The starting design is an 88-residue minibinder that rests two helices and their neighboring loops against an acylphosphatase from Rhodobacterales. All structures and binding effects described here are computational predictions, not measurements.

Target sequence: MPITRRESFRIVGDVQHETFPPWILRYGTKLGLEDIEIAPGDGTLSVSATGQPDLLDAMELGCSLGPIDVSVDEIDRTILNSADS

Starting binder sequence: GVRLNITLYGFKDPEKRARLLADWAKSKSGNIKLILKTLYALKALYGEEYVKIEVEEVSANKYSVTIEKKIDENGKPYYTVTHDIVVN

The two are predicted to dock like this:
Amino acid sequence: MPITRRESFRIVGDVQHETFPPWILRYGTKLGLEDIEIAPGDGTLSVSATGQPDLLDAMELGCSLGPIDVSVDEIDRTILNSADS
Amino acid sequence: GVRLNITLYGFKDPEKRARLLADWAKSKSGNIKLILKTLYALKALYGEEYVKIEVEEVSANKYSVTIEKKIDENGKPYYTVTHDIVVN
Repeated sequence: MPITRRESFRIVGDVQHETFPPWILRYGTKLGLEDIEIAPGDGTLSVSATGQPDLLDAMELGCSLGPIDVSVDEIDRTILNSADS
Repeated sequence: GVRLNITLYGFKDPEKRARLLADWAKSKSGNIKLILKTLYALKALYGEEYVKIEVEEVSANKYSVTIEKKIDENGKPYYTVTHDIVVN
């Protein structure tokens, strides 16, 4: 079984556009990440996902870019736990 | 080797996005499979009118990443990120 882990990406910026959550969900799913959860916050969007470290690195890029019309200032990346494999 | 030309059109903050892409790609220079998977996933989500990916076979002998600023017909800047990857 390949090693997987769960990480959270707290996305800070002009990110409250309603297009962001479905966009990032589709991106993460296309990468092959699992258990993607999205929670809006006060001026932020928190995304968590489970998968291989390389795929989580690609997820960070997507969080940093986002949909065409958002502006991301900062990503806070946190390891939550390793998933059993 | 391989040369990837990634052109971004119509994005908010286009220089910032090009820099993010370039920095990320440079950090992953040894992992062409991850880079390609990521770029084509982004293209699929944004659409062909916003992201163009060109792949060339080149005699690359080192990893490199460069950014080129271009101007569209309306005077707005857009950017191409060129990433040379050594495949061996």

The binder's first helix lies along the target helix that carries Asp57, Leu61 and Leu65. Its second helix reaches target Trp23, Arg26, Tyr27 and Lys30. The target loop from Gly66 to Val70 receives backbone hydrogen bonds from binder Lys12, Arg17 and Tyr46, while binder Phe11 and Tyr50 rest on its Ile68. Each step modifies the best design so far, called the parent.

The first step, L42I, alters a leucine in the binder's second helix that packs against target Trp23, Tyr27 and Leu65. The variant is predicted to be less able to bind, and the parent stays. Ile42 keeps Tyr27 and Leu65 but trades Trp23 for Leu61. Since both side chains are hydrophobic, shape is the likely cause: isoleucine branches closer to the backbone.

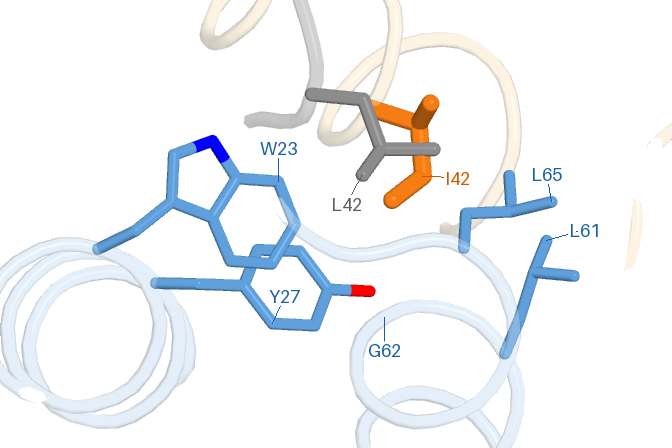
L42I is shown with the old side chain in gray, the new one in orange, and target Trp23, Tyr27, Leu61, Gly62 and Leu65 in blue. Dashes in these pictures mark polar contacts in a single prediction; the description keeps to bonds found in a majority of the models.

Y46E replaces a tyrosine on the same helix that contacts target Trp23, Gly66, Pro67 and Ile68 and hydrogen-bonds to the Gly66 backbone. Predicted affinity falls sharply, and the variant is dropped. Glu46 makes only a hydrogen bond to Trp23, while binder Lys12 and Arg17 lose their bonds to the Ile68 backbone. The tyrosine probably helps seat the whole target loop.

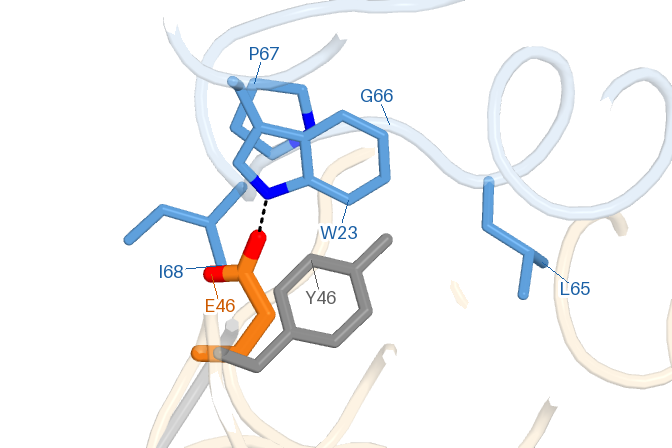
Y46E is shown with target Trp23 and Leu65 through Ile68.

Y46L puts leucine in place of that same bridge between target Trp23 and the loop. The computed effect on binding is strongly detrimental, so Tyr46 remains. Leu46 touches Trp23 but none of the loop, suggesting that hydrophobic character cannot replace the tyrosine's reach and hydrogen bonding.

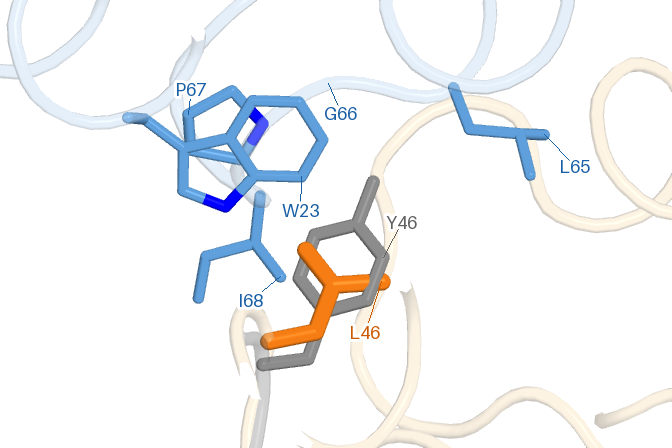
Y46L is drawn beside target Trp23 and Leu65 through Ile68.

L42H returns to the binder leucine lying among target Trp23, Tyr27 and Leu65. Against the parent, the predicted outcome is a large loss. His42 retains Trp23 and hydrogen-bonds to the Gly66 backbone, but leaves Tyr27 and Leu65. A polar ring seems a poor exchange for that nonpolar packing, and it is not kept.

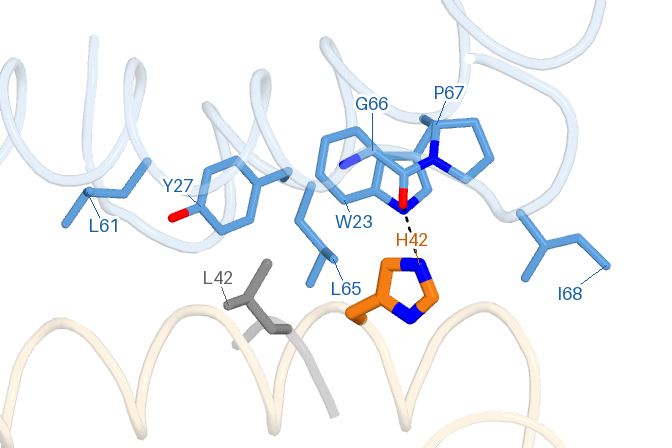
L42H appears among target Trp23, Tyr27, Leu61 and Leu65 through Ile68.

L45Y enlarges a second-helix residue that contacts target Trp23, Arg26, Tyr27 and Lys30. Introducing it is expected to lower binding greatly, and the parent is unchanged. Tyr45 holds only Trp23 and Arg26, and nearby binder Ala41 also loses Lys30. The ring may be too bulky to lie close against this target helix.

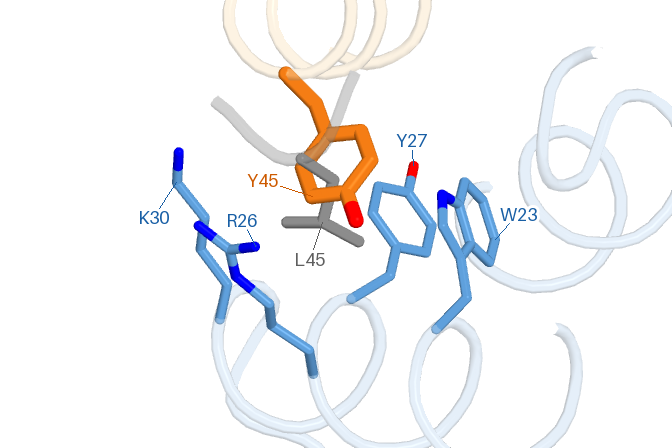
L45Y is shown with target Trp23, Arg26, Tyr27 and Lys30.

F11M changes a binder loop residue that rests on target Ile68. The result is a better predicted binder, which becomes the parent. Met11 still rests on Ile68. Elsewhere, binder Lys28 gains a salt bridge to target Asp54, but binder Lys16, Arg17 and Trp24 each give up a polar contact. Flexible methionine may fit more comfortably, although the contacts do not clearly explain the gain.

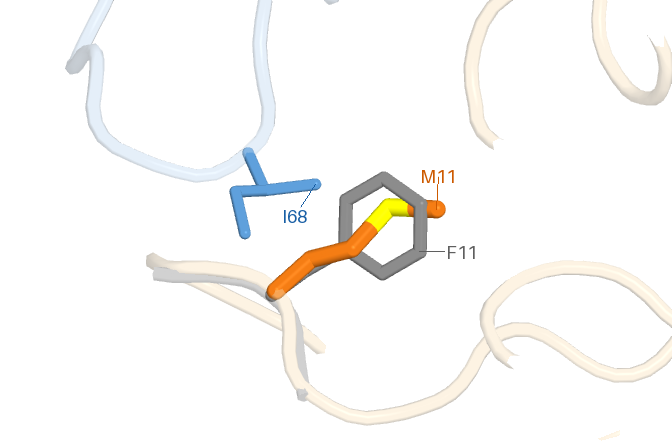
F11M is drawn next to target Ile68.

Y46Q substitutes an amide for the binder ring spanning target Trp23 and the Gly66 loop. The variant is predicted to be far less able to bind and is set aside. Gln46 hydrogen-bonds to the backbone of Gly66 and Ile68, yet the ring's packing is gone. Hydrogen bonding alone appears insufficient here.

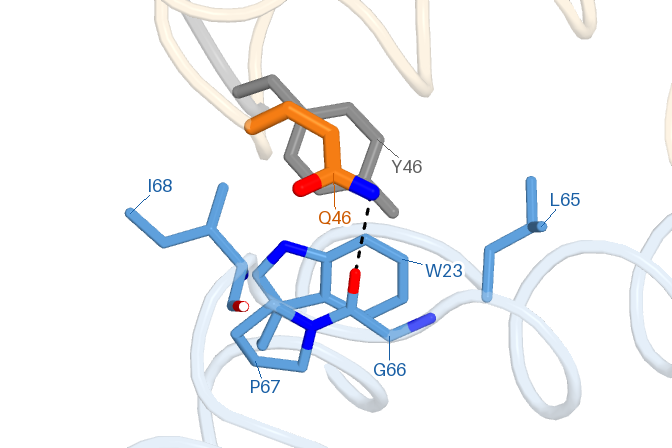
Y46Q is shown against target Trp23 and Leu65 through Ile68.

Y50I modifies the binder through another loop residue that leans on target Ile68. Modelled affinity falls, so the parent stands. Ile50 only grazes Ile68, and this reduced coverage of a hydrophobic side chain plausibly accounts for the cost.

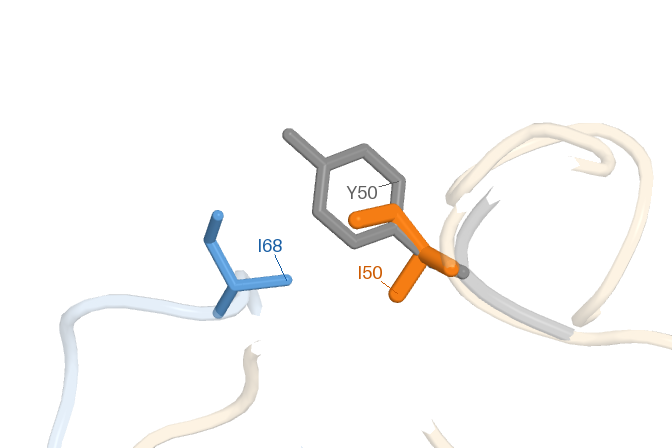
Y50I is drawn beside target Ile68.

L42E places a charge where the binder's leucine meets target Trp23, Tyr27 and Leu65. Its predicted effect on binding is severely unfavorable, and Leu42 is retained. Glu42 touches only Tyr27. A carboxylate in these nonpolar surroundings probably sheds water without finding a compensating partner.

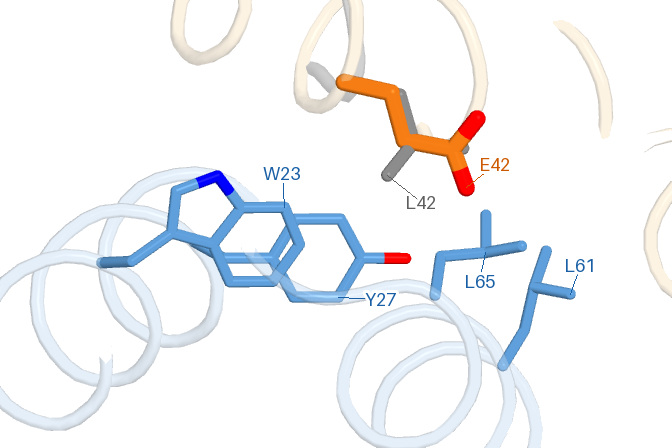
L42E appears with target Trp23, Tyr27, Leu61 and Leu65.

L21V+K37E changes both binder helices: Leu21 only brushes target Leu61, while Lys37 contacts target Leu31 and hydrogen-bonds to its backbone. The computed outcome is a wash, and neither substitution is carried forward. Val21 lightly touches Leu61 and Leu65, and Glu37 has no stable contact. The Lys37 interactions therefore seem dispensable, unless the two changes offset each other.

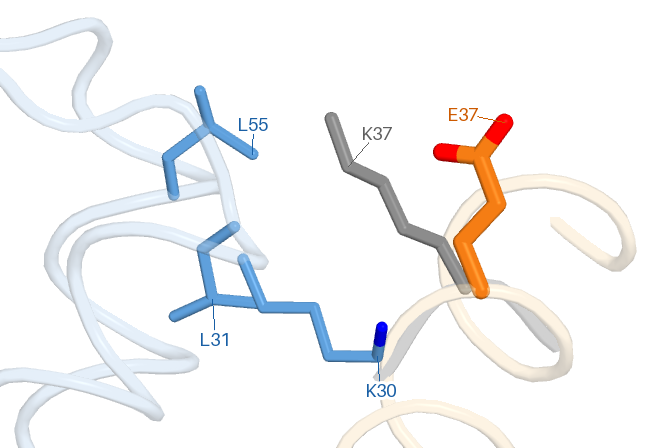
K37E is shown near target Lys30, Leu31 and Leu55.

L21R alters only that first-helix leucine, with its marginal contact to target Leu61. Introducing it is expected to reduce binding drastically, and it is discarded. The variant cannot be placed reliably on the target, so its contacts are unknown. A long, charged side chain might disturb either the interface or the binder's own packing.

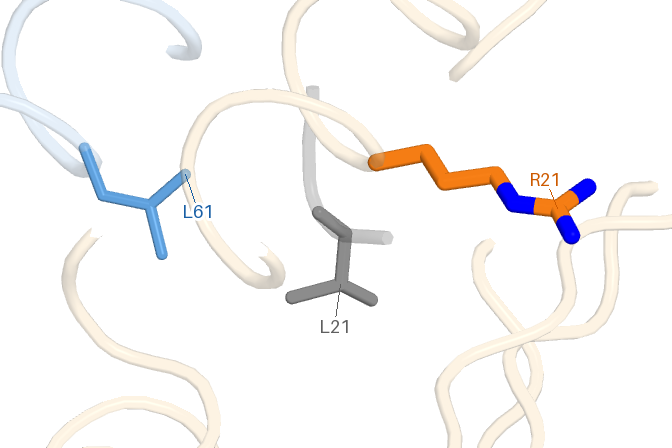
L21R is laid onto the earlier design's pose, beside target Leu61.

Y46F+Y50W exchanges two binder tyrosines, the first spanning target Trp23 and the Gly66 loop, the second resting on Ile68. The pair is likely a much poorer binder than the parent, which stays. Both new rings keep the old packing partners, but Phe46 cannot hydrogen-bond to Gly66, and binder Lys28 loses its bridge to target Asp54. The missing hydroxyl is a plausible cause, though the bulk of Trp50 could equally contribute.

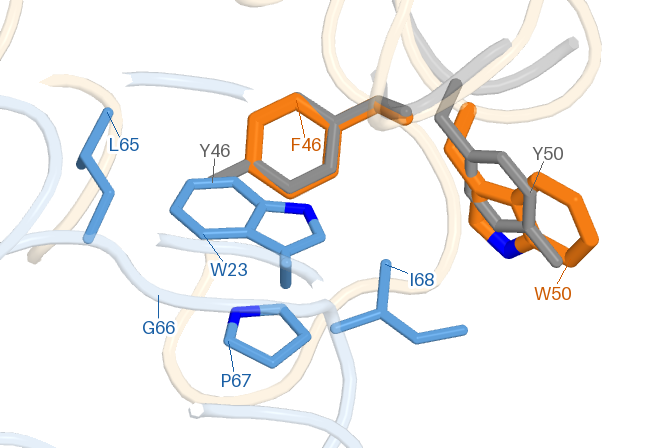
Y46F+Y50W is shown with target Trp23 and Leu65 through Ile68.

L20Y+Y50L alters a first-helix leucine lying on target Ser64 and Leu65, together with the tyrosine on Ile68. The variant is predicted to be about as able to bind as the parent and is not adopted. Tyr20 keeps Ser64, leaves Leu65, packs against Val72 and hydrogen-bonds to the backbone of Val72 and Asp73. Leu50, like Ile50 before it, scarcely reaches Ile68. A gain at one position may be cancelling a loss at the other.

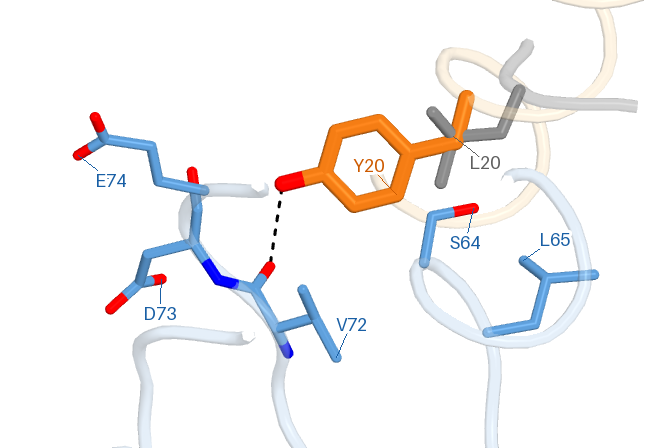
L20Y is drawn with target Ser64, Leu65, Val72, Asp73 and Glu74.

A44D+L45V changes neighbors in the binder's second helix, where Ala44 touches target Lys30 and Leu45 now contacts Trp23, Arg26 and Tyr27. Predicted affinity rises, and this design becomes the parent. Asp44 forms salt bridges with Arg26 and Lys30, Val45 keeps the leucine's partners, and hydrogen bonds involving backbone appear from Asp44 to Arg26 and from Val45 to Trp23. Binder Leu42 loses Trp23, and Ala41 loses Lys30. Complementary charge and a closer fit from the smaller valine are both reasonable explanations, but neither substitution is tested alone.

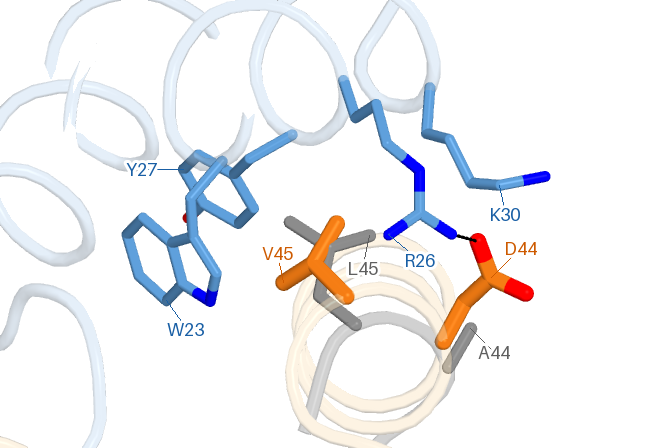
A44D+L45V is shown against target Trp23, Arg26, Tyr27 and Lys30.

M11L+A41V replaces the binder methionine on target Ile68 and a second-helix alanine on target Tyr27. The modelled effect on binding is detrimental, so both original residues stay. Leu11 still meets Ile68 and Val41 adds Lys30, while binder Tyr46 no longer packs against Gly66. The larger valine may nudge the helix, or leucine may fit less well than methionine; the pair does not distinguish these causes.

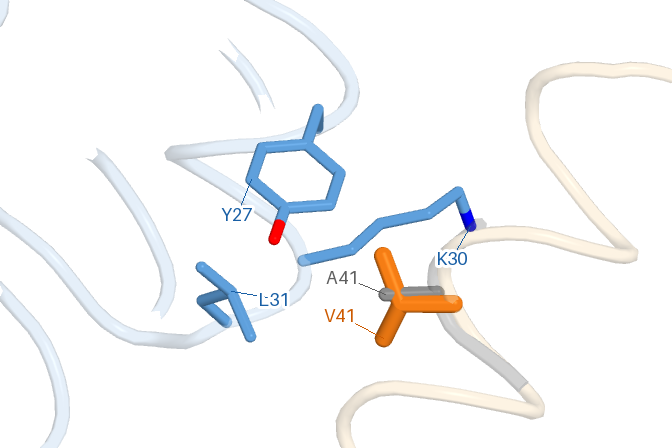
A41V appears beside target Tyr27, Lys30 and Leu31.

E68T changes a glutamate in the binder's third strand that has no lasting contact with the target. The predicted outcome is essentially even with the parent, which is kept. Thr68 makes no stable contact either, consistent with a position outside the interface.

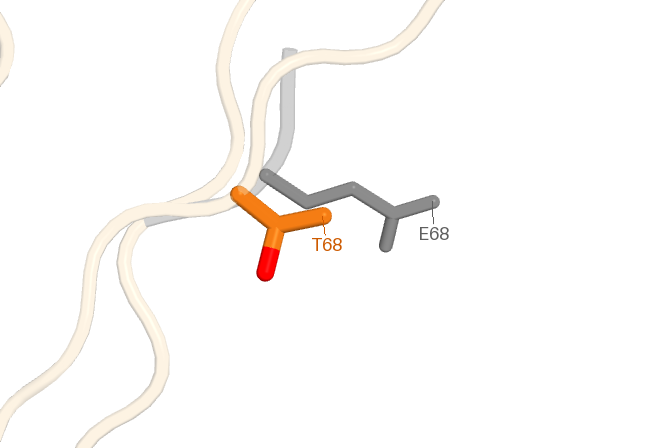
E68T is shown alone, with no target residue close enough to draw.

The best design overall thus carries F11M+A44D+L45V. It is predicted to bind far better than the starting design, and its interface is modelled with confidence.

Final binder sequence: GVRLNITLYGMKDPEKRARLLADWAKSKSGNIKLILKTLYALKDVYGEEYVKIEVEEVSANKYSVTIEKKIDENGKPYYTVTHDIVVN

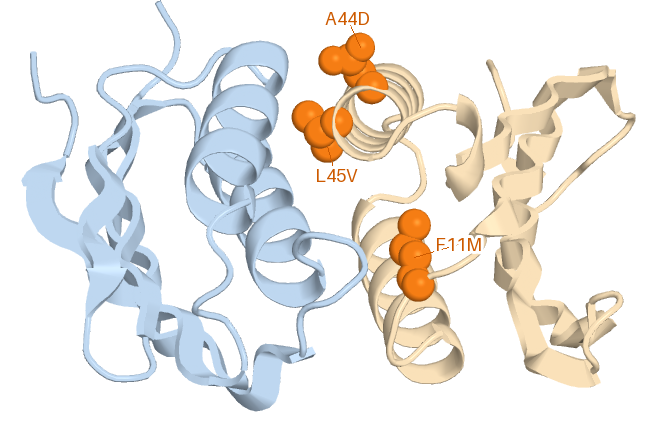
The whole final complex shows the target in pale blue and the binder in pale orange, with side chains that differ from the start as orange spheres.

For this target, the predictions favor a closely fitted hydrophobic center with polar contacts around it. Binder position 46 is best served by tyrosine, which spans target Trp23 and the Gly66 to Ile68 loop while bonding to its backbone. Position 42 prefers leucine against target Tyr27 and Leu65. Target Ile68 is best covered by methionine at 11 and tyrosine at 50. Facing target Trp23, Arg26, Tyr27 and Lys30, the favored combination is aspartate at 44 with compact valine at 45, alongside the original alanine at 41. Binder Lys12, Arg17 and Lys28 supply backbone hydrogen bonds and salt bridges in the final model, though they are never varied.

The predictions argue against polar, charged or beta-branched residues at 42, nonaromatic residues at 46, a bulky ring at 45, isoleucine at 50 and arginine at 21. An added hydrogen bond is not expected to repay lost packing at the center of this interface.